Mutating a nanobody against a Fulvivirga response regulator

The starting design is a nanobody modelled against a helix and a neighbouring strand of its target, a response regulator from Fulvivirga.

Starting nanobody: QVQLQESGGGLVQAGGSLRLSCAASGSILSIINAGWYRQAPGKLRELVAAILNSGITIYADSVKGRFTISRDNAKNTVYLQMNSLKAEDTAVYYCNAMIETPDYDRNYWGQGTQVTVSS

Target: MKDTPLILLVEDDDIDAFIVHTMLLKFCGNCNIIRLKNGAEATDYFKNNTNQRPSIVLLDLIMPRMDGKEFLSEMQKDGELSKLPIVILSSSSSFCDMQECEDKGVLKYFVKPLTPDISKEIIHLASVA

Predicted complex (target, then binder):
Amino acid sequence: MKDTPLILLVEDDDIDAFIVHTMLLKFCGNCNIIRLKNGAEATDYFKNNTNQRPSIVLLDLIMPRMDGKEFLSEMQKDGELSKLPIVILSSSSSFCDMQECEDKGVLKYFVKPLTPDISKEIIHLASVA
Amino acid sequence: QVQLQESGGGLVQAGGSLRLSCAASGSILSIINAGWYRQAPGKLRELVAAILNSGITIYADSVKGRFTISRDNAKNTVYLQMNSLKAEDTAVYYCNAMIETPDYDRNYWGQGTQVTVSS
Repeated sequence: MKDTPLILLVEDDDIDAFIVHTMLLKFCGNCNIIRLKNGAEATDYFKNNTNQRPSIVLLDLIMPRMDGKEFLSEMQKDGELSKLPIVILSSSSSFCDMQECEDKGVLKYFVKPLTPDISKEIIHLASVA
Repeated sequence: QVQLQESGGGLVQAGGSLRLSCAASGSILSIINAGWYRQAPGKLRELVAAILNSGITIYADSVKGRFTISRDNAKNTVYLQMNSLKAEDTAVYYCNAMIETPDYDRNYWGQGTQVTVSS
């Protein structure tokens, strides 16, 4: 019996969520995916699920309510949440965004679109976390 | 607790038709995105068709013009009408859906239904 990876996908767009889901399932057919629509839902998730650590958090920086940078900043304030394995998957290729995320300790920053190579790397990171 | 149940699989002659159903039950607010996947022996699971919350439909090139995905939100059910079936369509067909629950959107698989197309 294998542990089934838990992937938290923080993504507000249903089309992008479908694309991510479909691509990840090619390389991890039994992964559990919980989709959180914004940073506020992600914050609520961690408040309500303190005993369940995800294998990886996939975070879109650009969201209309609580954007991903705000979420990262809030997680940095909590000693346990700051250790979570966060991977950025965003349409932004801005050097400033990449540097800011690296300074906040994210594992990797990937620019959309999601490719097979990126998908394999995400699954690998989830397996070693 | 959410459960997806596939039905409608079976043995059919080449050129025939089948209609697959995927019914969602449990603590469900809505089906957001849903799709049918298939896996033949020794092959990777592949997307066959998807229907998104927006109504956008997506088909694998190998099934375009022969298969039609649809949904009935009142019944929380997704359908795959499969026409002009070929031997190459033989596989286990799985339903997958992103379901809005009272808590969070969650991904669920069905158990699979066998489709066998004979010459």

Numbering is sequential along each chain, not by an antibody scheme. The nanobody's CDR1 and CDR2 loops gather around target D14, I15 and F18 on the helix, while its framework reaches target T22 and L25. CDR3 runs beside the strand, pairing backbones with target I33 and R35. All structures and binding changes here are computational predictions, not experimental observations. Each design mutates the baseline, the best nanobody so far.

1. What do A50L and N96F do, given that nanobody A50 touches target F18 and nanobody N96 hydrogen-bonds to target H21? Predicted binding is greatly reduced, and the model cannot place the nanobody reliably. Larger side chains may crowd the helix, and phenylalanine cannot keep the hydrogen bond, but neither mutation is tested alone.

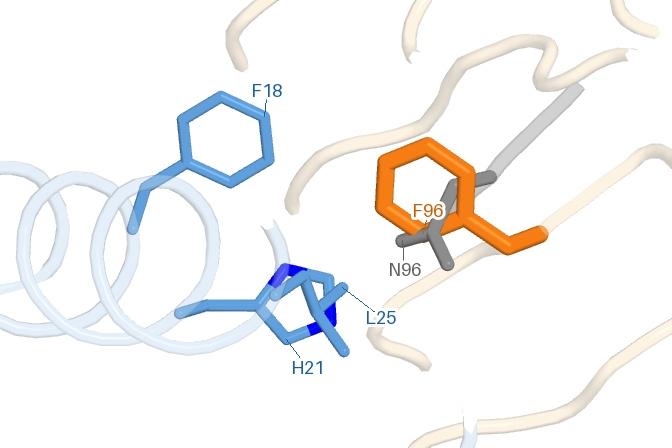
N96F is shown near target F18, H21 and L25, with the old side chain gray, the new one orange and target residues blue. These views use one predicted model apiece and draw its polar contacts as dashes; the text goes by what most predictions agree on, which may be fewer bonds.

2. Nanobody N33 contacts target F18 and hydrogen-bonds to the backbone of target D14, while nanobody R106 rests on target I34. How does N33P with R106F fare? By the model, it is far less likely to bind. No dependable pose emerges, so proline's inability to donate a hydrogen bond is only a possible cause.

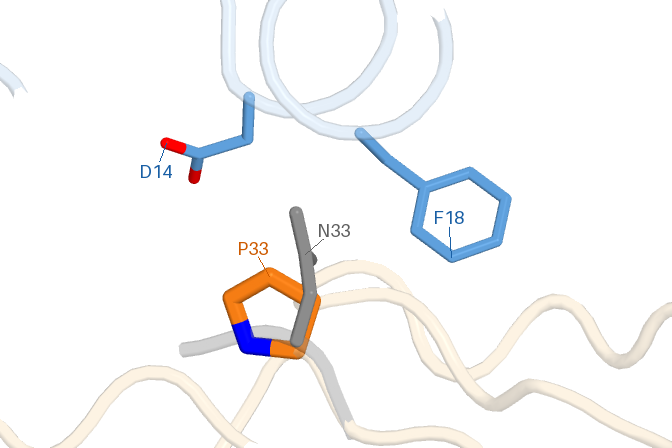
N33P is shown near target D14 and F18, with the variant laid onto the earlier design's pose.

3. What if N33E changes that same asparagine, while M98Y replaces a methionine lying against target R35? Predicted affinity decreases sharply, and the placement is again uncertain. Glutamate might repel target D14, or tyrosine might be too bulky.

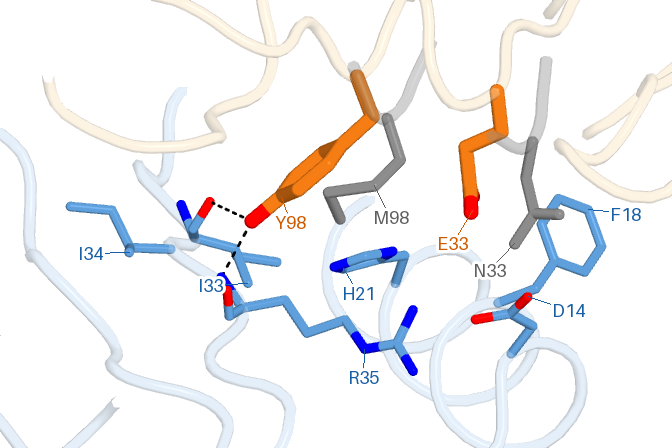
M98Y and N33E are shown with target D14, F18, H21 and R35.

4. Nanobody L52 touches target I15 and F18. What follows from L52A? Predicted binding is improved, and L52A enters the baseline. Alanine keeps only the contact with target F18. Nanobody N33 switches its hydrogen bond to target H21, and framework Y37 and R45 gain contacts with target L25 and G29, respectively. Less bulk probably lets the nanobody settle better along the helix.

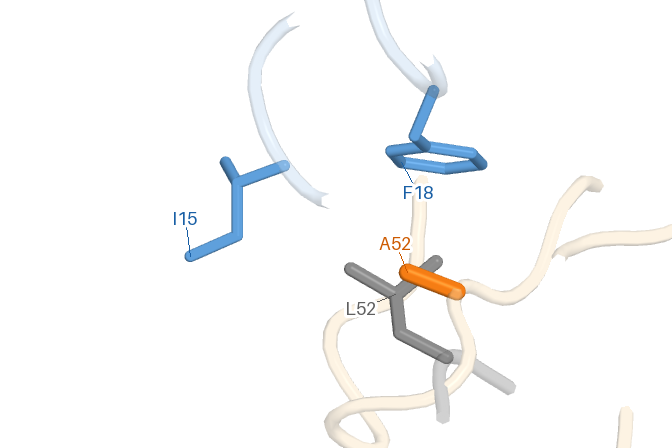
L52A is shown beside target I15 and F18.

5. With nanobody N33 now meeting target F18 and H21, and nanobody R106 still on target I34, what do N33F and R106E do? Predicted binding is essentially unchanged, and neither is kept. Phenylalanine touches target A17, F18 and H21 without the hydrogen bond, and glutamate still touches target I34. Gains and losses may cancel.

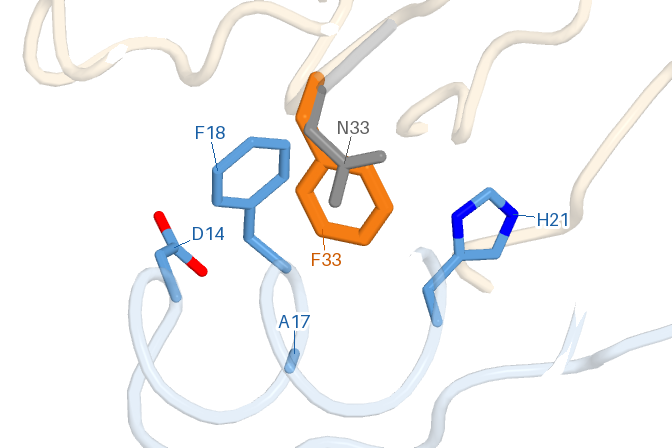
N33F is shown among target D14, A17, F18 and H21.

6. Nanobody A52 touches target F18, and nanobody D105 forms salt bridges with target R35 and K37. What comes of A52N with D105H? Predicted affinity decreases greatly. Asparagine still meets target F18 and histidine keeps the backbone pairing, but the salt bridges vanish, as does one from nanobody E100 to target K37. Lost charge pairing is a likely cause, though A52N may contribute.

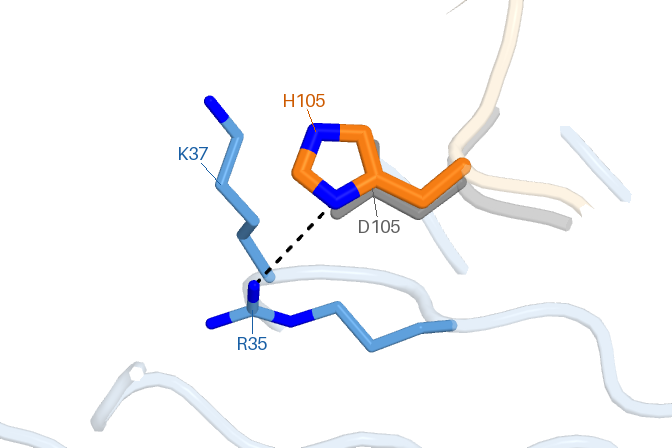
D105H is shown beside target R35 and K37.

7. How do I51L and I58R fare, where nanobody I51 only grazes target F18 and nanobody I58 lies against it? The design is less likely to bind, by the model. Its contacts are much the same and do not explain the result, though charged arginine may suit this hydrophobic patch less well.

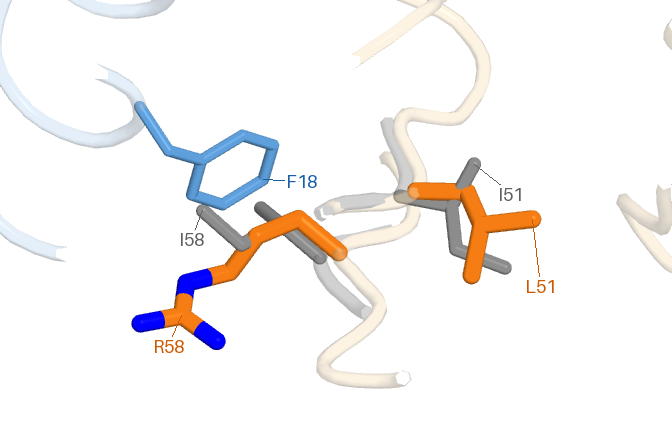
I58R and I51L are shown with target F18.

8. Does R106K alone matter, at the arginine touching target I34? Predicted affinity stays about the same, and the baseline stands. Lysine keeps the contact, presumably because it offers a similar long, positively charged side chain.

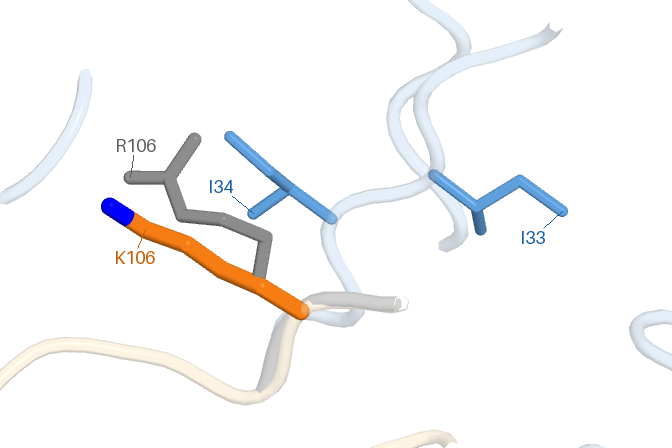
R106K is shown beside target I33 and I34.

9. Nanobody Y104 touches target I34, L36 and Y45, and hydrogen-bonds to target D44 and the backbone of target Y45. What does Y104I do? Predicted binding is strongly reduced. Isoleucine still reaches target L36 and Y45 but loses target I34 and the hydrogen bonds. This lone mutation suggests that tyrosine's reach and hydroxyl supply what hydrophobicity alone cannot.

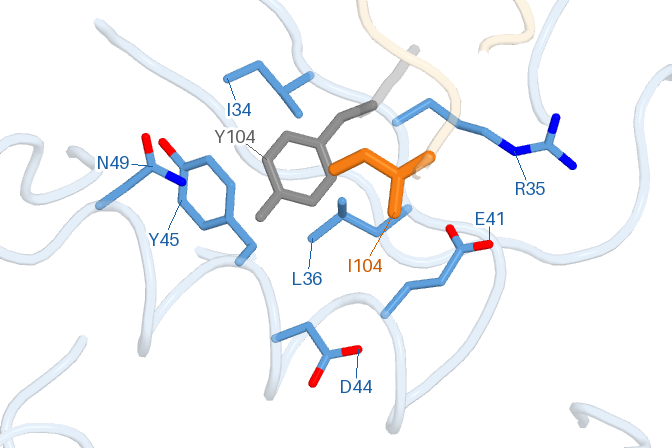
Y104I is shown among target I34, L36, D44 and Y45.

10. Nanobody M98 contacts target H21, I33 and R35, and nanobody D105 pairs with target R35 and K37. What happens with M98F and D105W? By the model, binding becomes far less likely. Phenylalanine keeps methionine's partners and tryptophan touches target D14, R35 and K37, but the salt bridges from nanobody positions 100 and 105 disappear. As with D105H, packing seems a poor substitute for charge pairing, although M98F may share the blame.

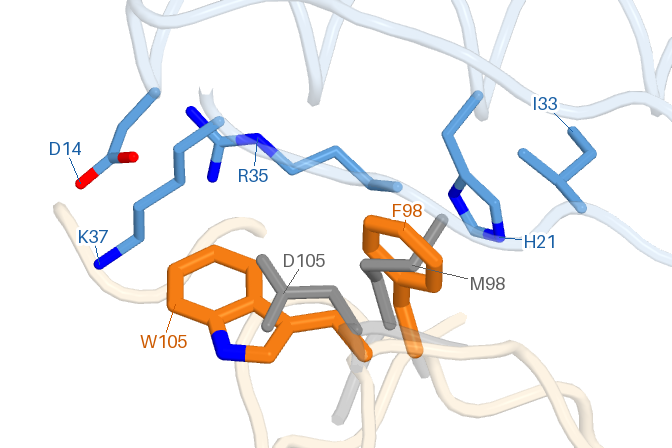
D105W and M98F are shown with target D14, H21, I33, R35 and K37.

11. What about A52I and R106V, at positions touching target F18 and I34, respectively? Predicted affinity decreases. Both contacts persist, leaving the cause unclear. A preference for a small residue at nanobody position 52 would fit the leucine, alanine and asparagine results too, but R106V could also be responsible.

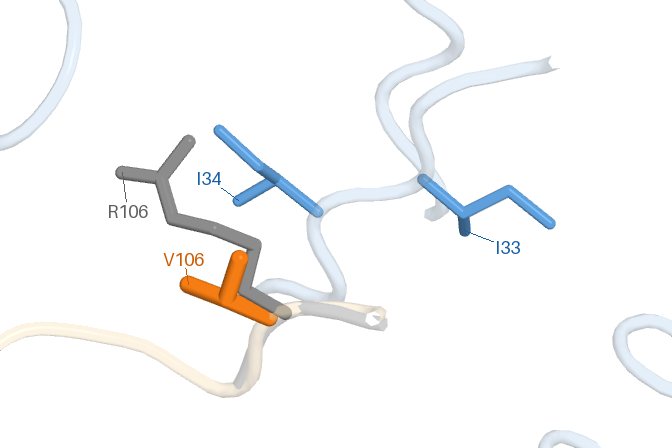
R106V is shown beside target I33 and I34.

12. Nanobody I56 now only brushes target I15 and F18. Nanobody N107 touches target H21, N32 and I33, and hydrogen-bonds to the target backbone at C31 and I33. What do I56L and N107D bring? Predicted affinity increases, and both join the baseline. Leucine rests against target I15 and F18, while aspartate keeps the bonds to target I33 and trades the one to target C31 for one to target H21. Closer packing, the new hydrogen bond or both may account for the gain.

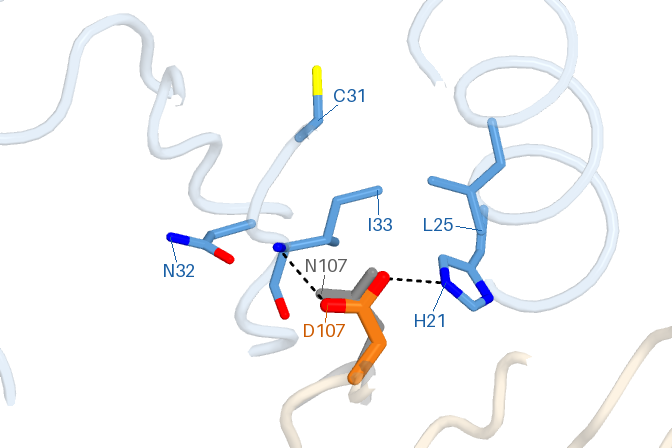
N107D is shown among target H21, L25, C31, N32 and I33.

13. Nanobody R106 lies on target I34, and nanobody D107 bonds to target H21 and I33. How does R106N with D107E compare? Predicted binding is greatly reduced. Asparagine scarcely reaches target I34, and glutamate keeps the bond to target H21 but loses backbone pairing with target I33. Glutamate's extra length, or asparagine's shorter reach, may loosen CDR3 from the strand.

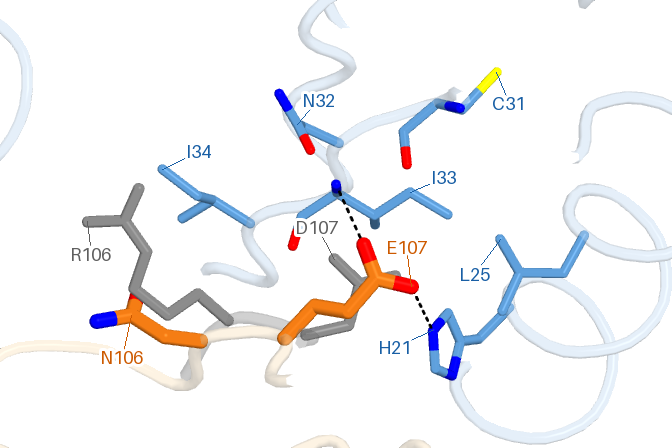
D107E and R106N are shown with target H21, N32, I33 and I34.

14. Nanobody N33 touches target F18 and hydrogen-bonds to target H21, while nanobody E100 now has no lasting target partner. What results from N33F with E100R? The design is more likely to bind, by the model, and becomes the baseline. Phenylalanine covers target A17, F18 and H21, and arginine forms a salt bridge with target D14, despite the nearby positive charges of target R35 and K37. N33F brought no gain alongside R106E, which hints that E100R matters, but neither mutation is isolated.

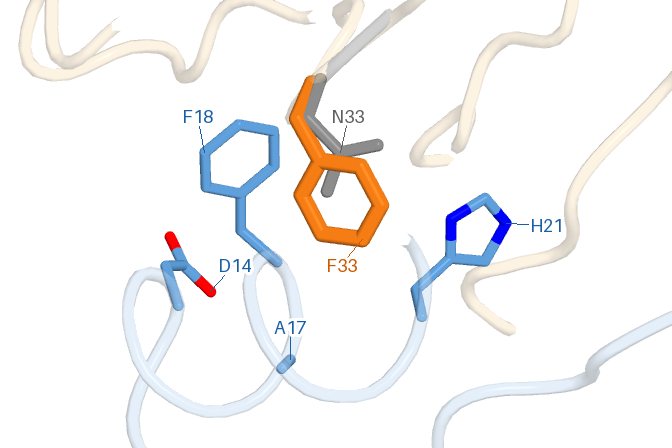
N33F is shown with target D14, A17, F18 and H21.

15. Nanobody M98 now touches target I33 and R35, and nanobody R106 touches target I34. What do M98K and R106K do? Predicted affinity decreases steeply, and the model finds no reliable pose. Since R106K alone was neutral on an earlier baseline, M98K is the likelier cause, perhaps because it puts a positive charge against target R35 where a flexible, uncharged chain fits.

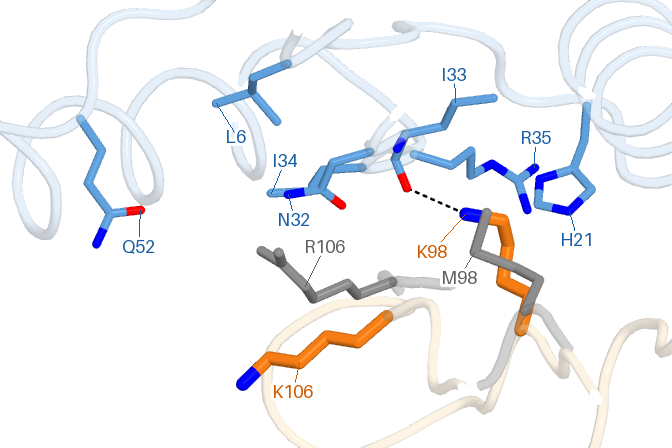
M98K and R106K are shown near target H21, I33, I34 and R35.

The best overall is design 14, which carries N33F, L52A, I56L, E100R and N107D. Its predicted binding is greatly improved over the start, and its interface is modelled with confidence.

Final nanobody: QVQLQESGGGLVQAGGSLRLSCAASGSILSIIFAGWYRQAPGKLRELVAAIANSGLTIYADSVKGRFTISRDNAKNTVYLQMNSLKAEDTAVYYCNAMIRTPDYDRDYWGQGTQVTVSS

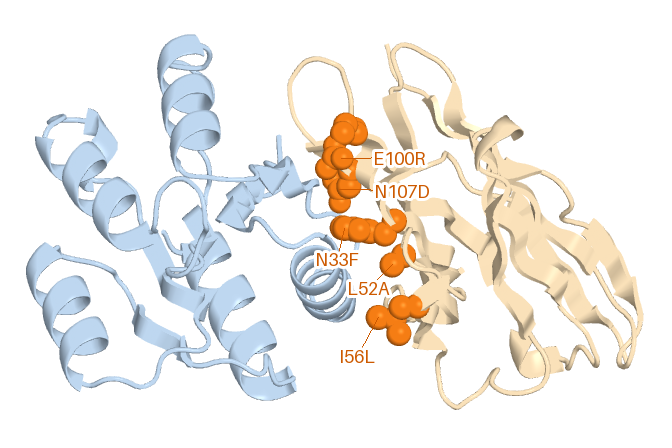
The whole final complex is shown with the target pale blue, the nanobody pale orange and side chains that differ from the start as orange spheres.

On the helix, the predictions favor a hydrophobic cover for target F18, supplied by nanobody F33, A50, A52, L56 and I58, with a small side chain at position 52. They also favor polar partners nearby: nanobody N96 and D107 for target H21, and nanobody R100 for target D14. Framework Y37 and W109 extend the interface to target L25.

Along the strand, the predictions favor backbone pairing through aspartates at nanobody positions 105 and 107, with the former also offering its negative charge to target R35. Tyrosine at nanobody position 104 combines packing with hydrogen bonds, methionine suits position 98, and position 106 appears to accept long side chains. They disfavor losing that tyrosine and, on the less certain evidence of paired mutations, removing the charge at nanobody position 105, lengthening 107, enlarging 50 and 96, or placing a ring or positive charge at 98.